Antibody variants against a Pseudomonas CSD domain-containing protein

The target was a Pseudomonas protein containing a cold-shock domain (CSD), represented by this sequence: MAEQSGKVKSMNTDLHFGWIEFEPESEEEDDQLQFELIANSGIAVGSEVTFTKVLDPNKSGKFKATAVRLCLKS

The starting binder was an antibody Fv: VH: QVQLVQSGAEVKKPGASVKVSCKASGYTSTGYFINWVRQAPGQGLEWMGDINFQSGYAQYDKKFQGRVTMTRDTSISTAYMELSRLRSDDTAVYYCARSDYDRRGYSFFDVWGQGTTVTVSS VL: DIQMTQSPSFLSASVGDRVTITCRASQGGVSRLAWYQQKPEKAPKRLIYAADNLDSGVPSRFSGSGSGTEFTLTISSLQPEDFATYYCQQDRLGRITFGQGTKLEIK

The predicted pose of the binder on its target:
Amino acid sequence: MAEQSGKVKSMNTDLHFGWIEFEPESEEEDDQLQFELIANSGIAVGSEVTFTKVLDPNKSGKFKATAVRLCLKS
Amino acid sequence: QVQLVQSGAEVKKPGASVKVSCKASGYTSTGYFINWVRQAPGQGLEWMGDINFQSGYAQYDKKFQGRVTMTRDTSISTAYMELSRLRSDDTAVYYCARSDYDRRGYSFFDVWGQGTTVTVSS
Amino acid sequence: DIQMTQSPSFLSASVGDRVTITCRASQGGVSRLAWYQQKPEKAPKRLIYAADNLDSGVPSRFSGSGSGTEFTLTISSLQPEDFATYYCQQDRLGRITFGQGTKLEIK
Repeated sequence: MAEQSGKVKSMNTDLHFGWIEFEPESEEEDDQLQFELIANSGIAVGSEVTFTKVLDPNKSGKFKATAVRLCLKS
Repeated sequence: QVQLVQSGAEVKKPGASVKVSCKASGYTSTGYFINWVRQAPGQGLEWMGDINFQSGYAQYDKKFQGRVTMTRDTSISTAYMELSRLRSDDTAVYYCARSDYDRRGYSFFDVWGQGTTVTVSS
Repeated sequence: DIQMTQSPSFLSASVGDRVTITCRASQGGVSRLAWYQQKPEKAPKRLIYAADNLDSGVPSRFSGSGSGTEFTLTISSLQPEDFATYYCQQDRLGRITFGQGTKLEIK
């Protein structure tokens, strides 16, 4: 539920995924989360984004990012 | 077979700039990063920054911010690192090294260039 | 920045010895750690990635372990070609740092 912020580290447009780098809440948590690309989102490598961290159903004990949106920071 | 081939040795005077090239071969399909790492004589490895080869987005270590520029030319599969306002303590071997991301995660510096010796002396 | 401190800085050993090199992080949460071997006048070569994964083509006598703040590289039976300098490297919070290196010399 809580939104977090991070920066898009990498994107694979052919396979429609990317990785966000963020500051995790605990030292045992990885600082990078996979997300799925949505066409025409305006998100690019280097974009500051907000997202929701959820458990990844395909990777036991791992998280991914959902609801990824550009951060409108001035 | 992925290879990174760097430009040849350079001798520079203090205050000059140097531009080192790093040409990739044998790697064609996914986006990857070219990292630049230097090593002064008798010293350890020092990360300078990276560039996302596909997007051209570069990130620099704070130590080099303002003096370093990393670029690439996708048409010839070549990355460049330019360091300006050279000082004698910039004398080092400069390496390029590849990293990549896939669905399983980050692949650290799995391929390294041969190194480019840059000597800065008055 | 996360500092990586290697110990020992120098190690003298004989062929056949078991060798352990330690790398300690100044902050917790280091999860992506790699080990590199560098021979004189050559580029570094990756041995281990993600703390304990052996790179393709690297002999099985090499192994890695650890998490958080303390990581080790072990050579179970030292061979003549293993005399080199070894570096650890971490990647966390957009920061890449190397240990200062461990020079492994023949006794």

The site combined a strand surface bearing K9, S10, W19 and Q32, an acidic loop from E23 to D31, and flanking patches around F17 and V45. Target residues carry no prefix, while H: and L: mark the antibody's heavy and light chains, each numbered sequentially. All structures and effects described here were predicted by computation, and binding was never measured. Each design was made from, and compared with, the best so far, called the parent.

1. L:R92N replaced a CDR-L3 arginine that lay against P24 and hydrogen-bonded to the E29 backbone. The modelled interaction got much weaker, and the parent was kept. No reliable binding geometry emerged, but asparagine probably lacked the reach or the positive charge that suited arginine to the acidic loop.

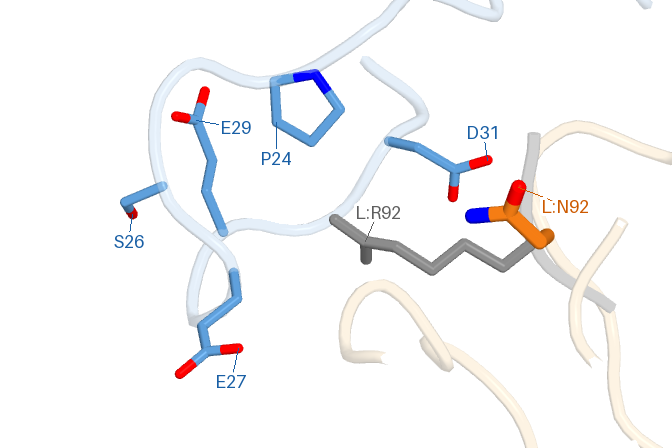
L:R92N is shown with the old side chain in gray, the new one in orange, and target residues P24, S26, E27, E29 and D31 in blue. Throughout, dashed lines are the polar contacts of just the one model drawn; some don't hold up in repeat predictions, and the text doesn't count them.

2. L:R92T put threonine in place of the same arginine beside P24 and E29. The predicted effect was strongly negative, so arginine stayed. The complex could not be modelled with confidence. Threonine, like asparagine, is short and neutral, which suggested that polarity alone was insufficient here.

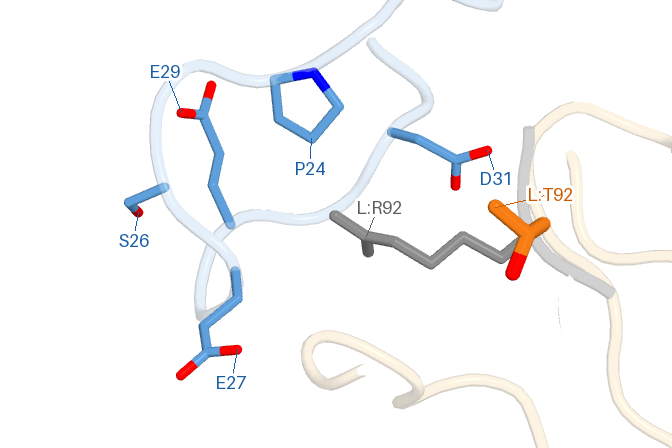
L:R92T is shown with target residues P24, S26, E27, E29 and D31.

3. H:R103F, L:G29I and L:L93K came together. H:R103 had contacted F17, formed a salt bridge with E36 and hydrogen-bonded to L15, Q34 and K59. L:G29 had grazed E27, and L:L93 had rested on E23 and D31. This design was expected to be a stronger binder and became the parent. H:F103 only brushed W19, L:I29 made no lasting contact, and L:K93 formed a salt bridge with E23. Nearby, H:D102 gained a hydrogen bond to S10, L:V30 met E28, and L:R32 shifted its packing from Q32 to D30. The benefit may have come from resettled loops, but no single mutation could be credited.

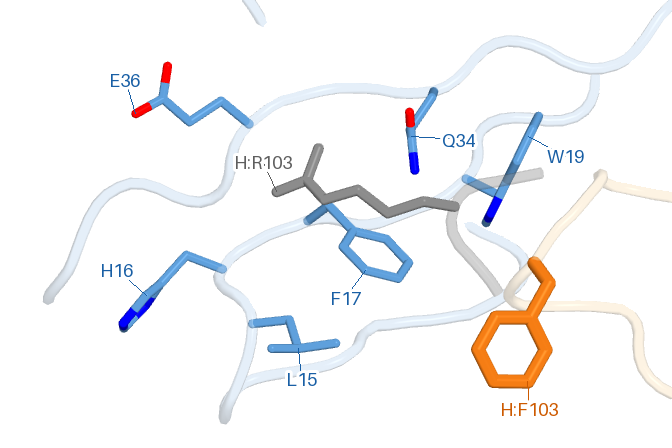
H:R103F is shown with target residues L15, F17, W19, Q34 and E36.

4. L:K93L restored leucine in place of the lysine paired with E23. The modelled interaction got stronger, making this the parent. Leucine lay against E23 and D31 and kept the backbone hydrogen bond to D31, although L:R92 lost one to the E27 backbone. Packing along the acidic side chains was perhaps worth more than a salt bridge, which must repay the cost of shedding water.

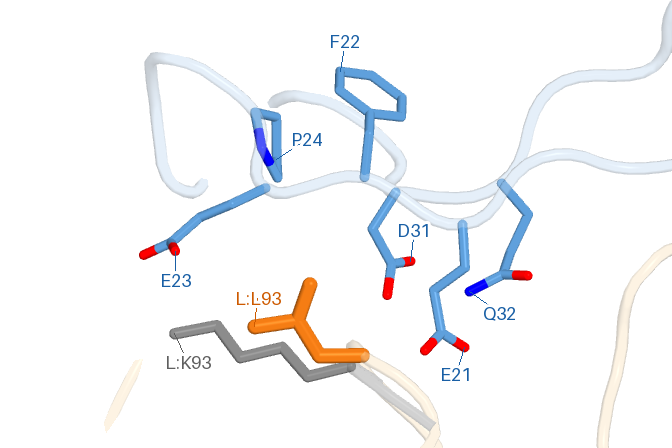
L:K93L is shown with target residues E21, E23, P24 and D31.

5. H:D50W, H:Y57N and L:R92N changed both chains. H:D50 had skimmed K9, H:Y57 had covered V45 and G46 and hydrogen-bonded to K7, and L:R92 had touched E27 while bonding to the S26 and E29 backbones. A much weaker binder was expected, and the parent stood. No dependable structure resulted. L:R92N, already damaging alone, could have accounted for the loss.

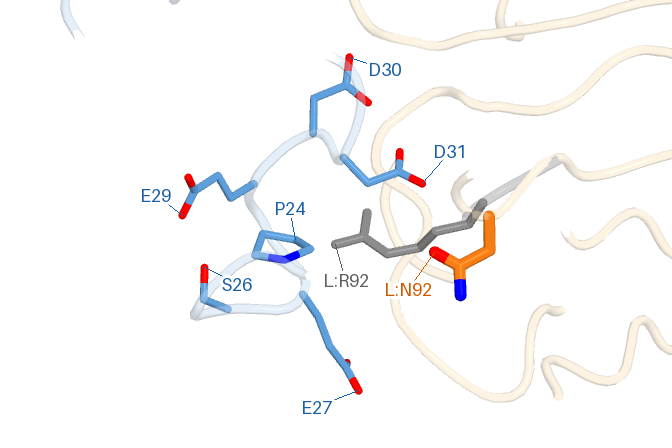
L:R92N is shown amid target residues P24, S26, E27 and E29.

6. H:Y57T, H:Y101Q and L:R32Y altered three contact points. H:Y57 had met K7, V45 and G46. H:Y101 had nestled among K9, S10, W19 and Q32, hydrogen-bonding to Q32, and L:R32 had formed salt bridges with D30 and D31. The predicted effect was strongly negative, and none was retained. The antibody's placement was uncertain, but losing aromatic packing and charge pairing together was a plausible cause.

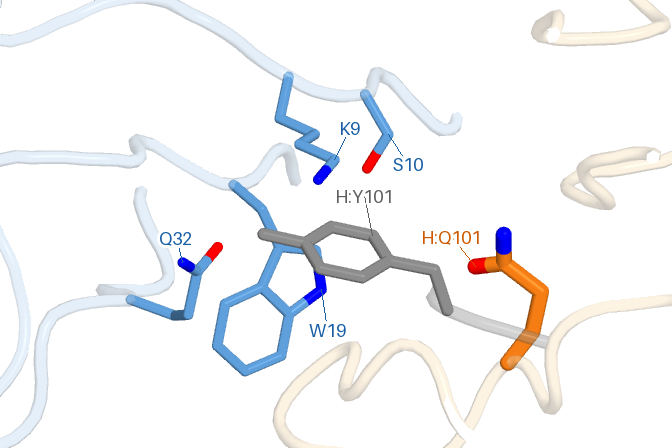
H:Y101Q is shown with target residues K9, S10, W19 and Q32.

7. H:Q59W enlarged a CDR-H2 residue that had scarcely reached K9. The modelled interaction stayed about the same, so the parent was unchanged. Tryptophan leaned on K9, while H:Y57 lost its hydrogen bond to K7. The gain and the loss may have cancelled.

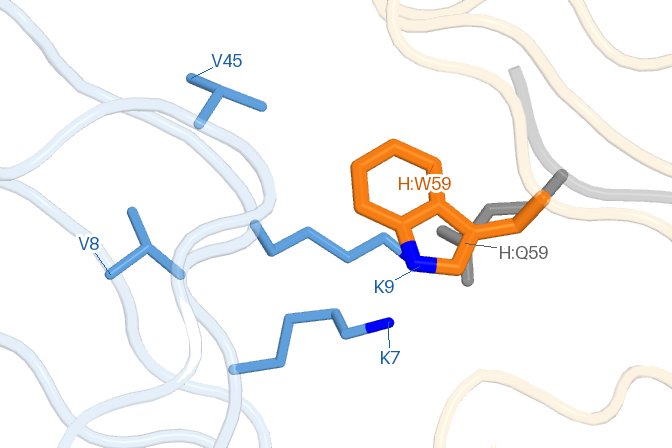
H:Q59W is shown with target residues K7, V8, K9 and V45.

8. H:S55I and H:D102W accompanied the reversion H:F103R. H:S55 had touched V45, H:D102 had contacted F17 and hydrogen-bonded to S10 and W19, and H:F103 in this parent had lain against L15 and F17. The predicted effect was positive, and all three were carried forward. H:I55 sat against V45 and H:W102 against F17, with the backbone bond to W19 intact, while H:R103 only grazed W19. L:R32 regained Q32, but the hydrogen bonds to S10 and K7 disappeared, as did H:F33 packing against S10. Larger nonpolar side chains plausibly suited V45 and F17, although the mutations were not tested separately.

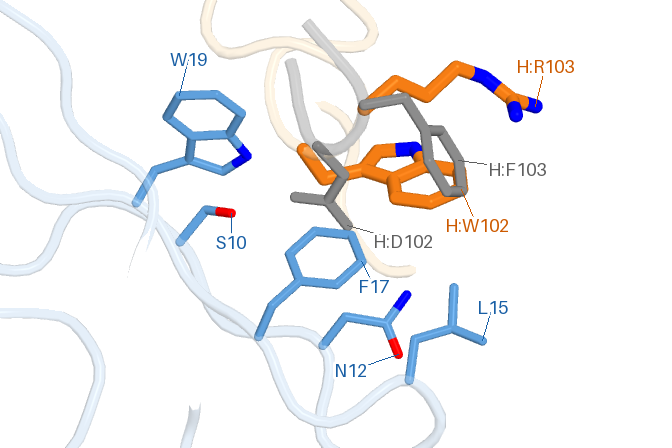
H:D102W and H:F103R are shown with target residues S10, L15, F17 and W19.

9. H:Y101Q, H:G105F and L:V30R replaced the tyrosine on the strand surface, a glycine lightly touching W19 and Q32, and a valine resting on E29. The modelled interaction became much weaker, leaving design 8 as the parent. No trustworthy contacts could be assigned. Glutamine can hydrogen-bond but offers no aromatic face, and phenylalanine may have crowded CDR-H3.

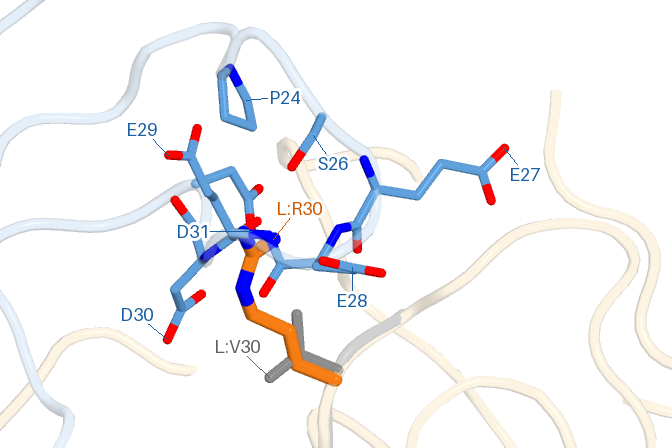
L:V30R is shown with target residues E27, E28, E29, D30 and D31.

10. H:Q59V, H:Y101R and H:Y106K were combined. H:Q59 and H:Y106 had made glancing contacts with K9 and K62, respectively, whereas H:Y101 had engaged K9, S10, W19 and Q32. This design was expected to be a much weaker binder and was set aside. Its binding mode was unresolved. Besides removing rings, the mutations may have placed repelling positive charges near target lysines.

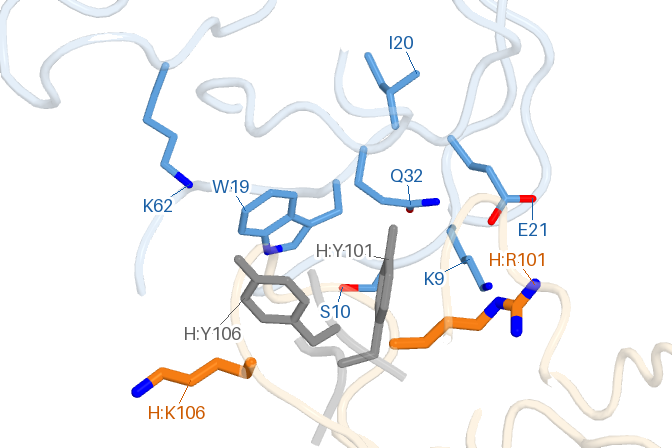
H:Y101R and H:Y106K are shown with target residues K9, W19, Q32 and K62.

11. H:F33D, H:Y101N and H:R104F exchanged two rings that lay against K9 and an arginine at the edge of W19. The predicted effect was large and negative, and the parent remained. H:D33 had no stable contact, H:N101 made only a backbone hydrogen bond to S10, and H:F104 hardly reached W19. The light chain also lost packing against Q32 and E27. Contacts gained elsewhere with K7, N12 and V45 apparently could not replace the aromatic cover over the strands.

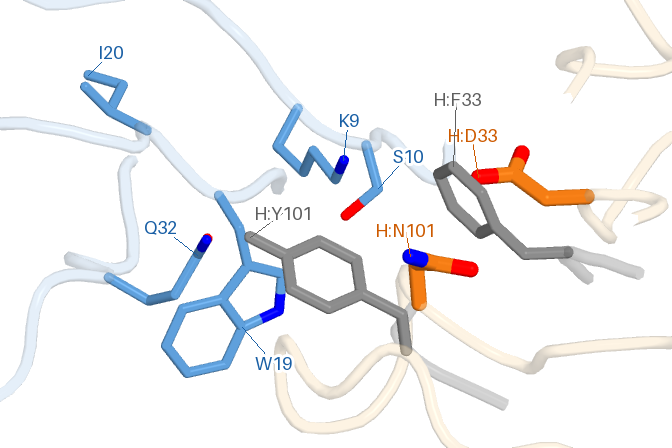
H:Y101N and H:F33D are shown with target residues K9, S10, W19 and Q32.

12. H:I55V, H:Y57R and L:I29A changed the isoleucine against V45, a tyrosine by then only brushing V45 and G46, and an isoleucine just touching E27. The modelled interaction got much weaker, and the mutations were dropped. No reliable complex was obtained, and the modest original contacts did not explain so large a loss. Reduced nonpolar cover around V45 may have contributed.

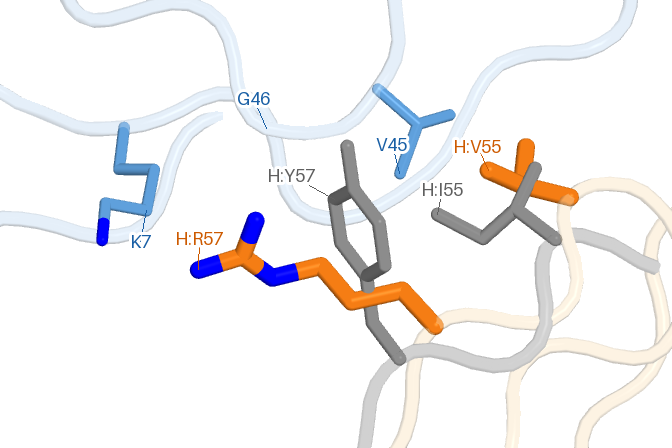
H:Y57R and H:I55V are shown with target residues K7, V45 and G46.

13. H:R103M, H:R104G and L:V30A replaced two arginines in marginal contact with W19 and the valine on E29. A weaker binder was expected, so the parent was kept. H:M103 made no persistent contact, H:G104 grazed W19, and L:A30 only skimmed E27 to D30. H:W102 gained contacts with M11 and N12, but H:Y101 no longer packed against Q32. Looser packing, or less positive charge facing an acidic target, could have been responsible.

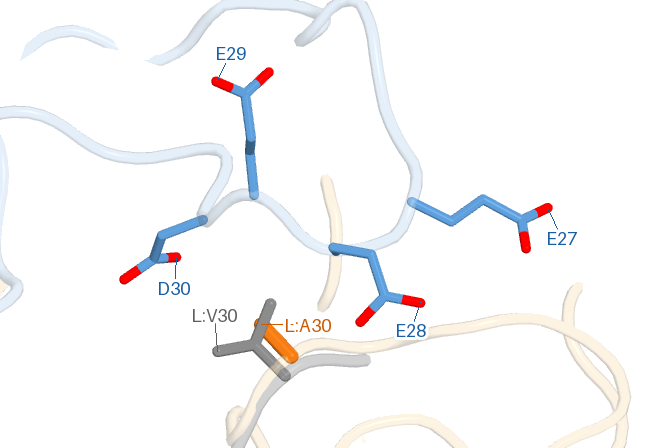
L:V30A is shown with target residues E27, E28, E29 and D30.

14. H:Y101V, H:W102I and L:G94E replaced the tyrosine on the strands, the tryptophan against F17, and a glycine whose backbone hydrogen-bonded to E21. The predicted effect was strongly negative, and nothing was carried forward. The resulting geometry was too uncertain to read. Branched side chains may have substituted poorly for flat rings, and E21 may have repelled the new glutamate.

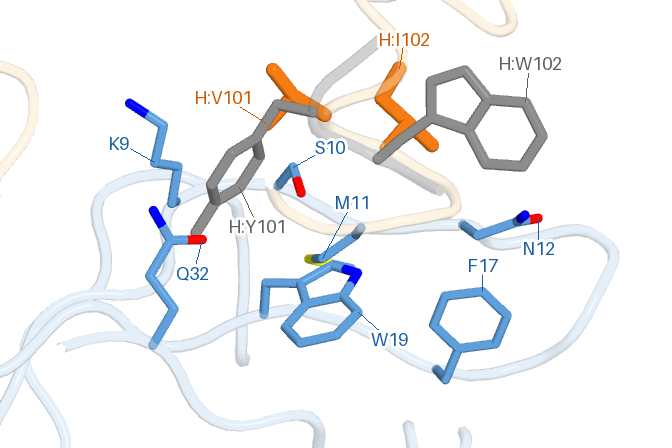
H:Y101V and H:W102I are shown with target residues K9, F17, W19 and Q32.

15. H:F33M, H:Y101G and H:R104D altered the two rings beside K9 and an arginine bordering W19. The modelled interaction became far weaker, and the parent stood. H:M33 held no steady contact, H:G101 only brushed S10 and W19, and H:D104 stayed marginal. H:W102 reached N12, and hydrogen bonds formed from H:Y57 to K7 and H:S107 to K9, but these seemingly did not offset the lost ring packing.

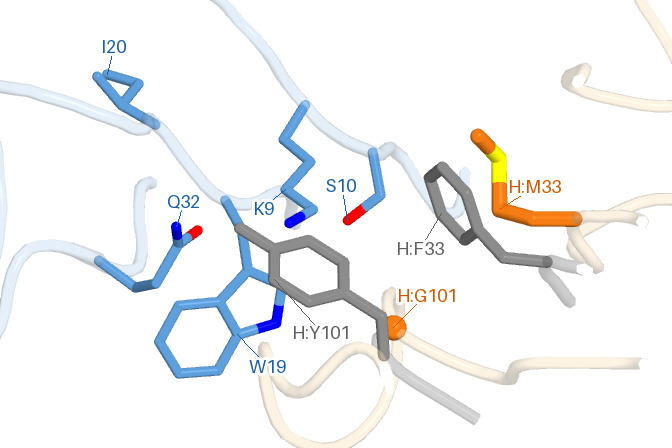
H:Y101G and H:F33M are shown with target residues K9, S10, W19 and Q32.

16. H:W102D, H:G105P and L:L93R replaced the tryptophan on F17, the glycine near W19 and Q32, and the leucine against E23 and D31. The design was expected to be a much weaker binder and was not adopted. It could not be placed confidently on the target. Because earlier parents had accommodated H:D102, that reversion seemed an incomplete explanation. Proline may have distorted CDR-H3, and arginine, like lysine, may have fitted less well than L:L93.

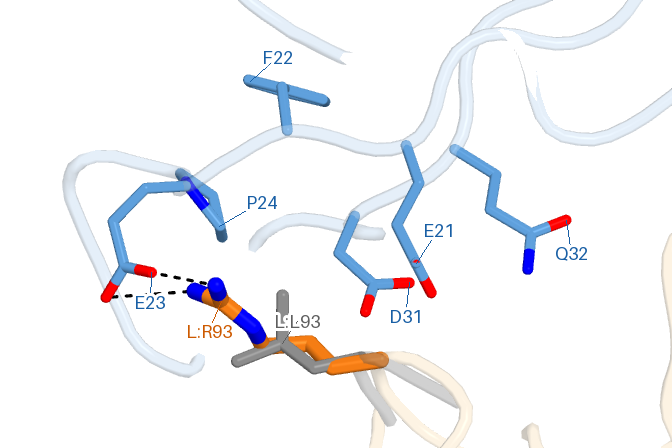
L:L93R is shown with target residues E21, E23, P24 and D31.

Design 8 was the best overall and was expected to be a much stronger binder than the start, from which it differed by H:S55I, H:D102W and L:G29I.

Its sequence was: VH: QVQLVQSGAEVKKPGASVKVSCKASGYTSTGYFINWVRQAPGQGLEWMGDINFQIGYAQYDKKFQGRVTMTRDTSISTAYMELSRLRSDDTAVYYCARSDYWRRGYSFFDVWGQGTTVTVSS VL: DIQMTQSPSFLSASVGDRVTITCRASQGIVSRLAWYQQKPEKAPKRLIYAADNLDSGVPSRFSGSGSGTEFTLTISSLQPEDFATYYCQQDRLGRITFGQGTKLEIK

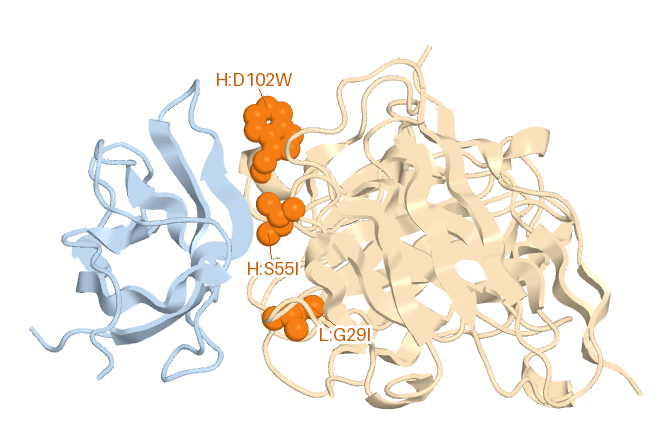
The whole final complex is shown with the target in pale blue, the binder in pale orange, and side chains differing from the start as orange spheres.

On the strand surface, the predictions favored aromatic side chains: H:Y101 among K9, S10, W19 and Q32, with H:F33 beside K9. Every design lacking H:Y101 was predicted to be much weaker, although each carried other mutations. On the flanks, they favored nonpolar bulk, with H:W102 at F17 and H:I55 at V45, a preference inferred only from combined mutations.

Along the acidic loop, the predictions favored arginine at L:92 to reach the target backbone and leucine over lysine at L:93, both supported by single mutations. The favored designs also kept L:R32 paired with D30 and D31, and L:G94 beside E21. The changes to avoid, on this computed evidence, were short neutral replacements for L:R92, removal of the rings over the strands, and trading the packing of L:L93 for a positive charge merely because its neighbors were acidic.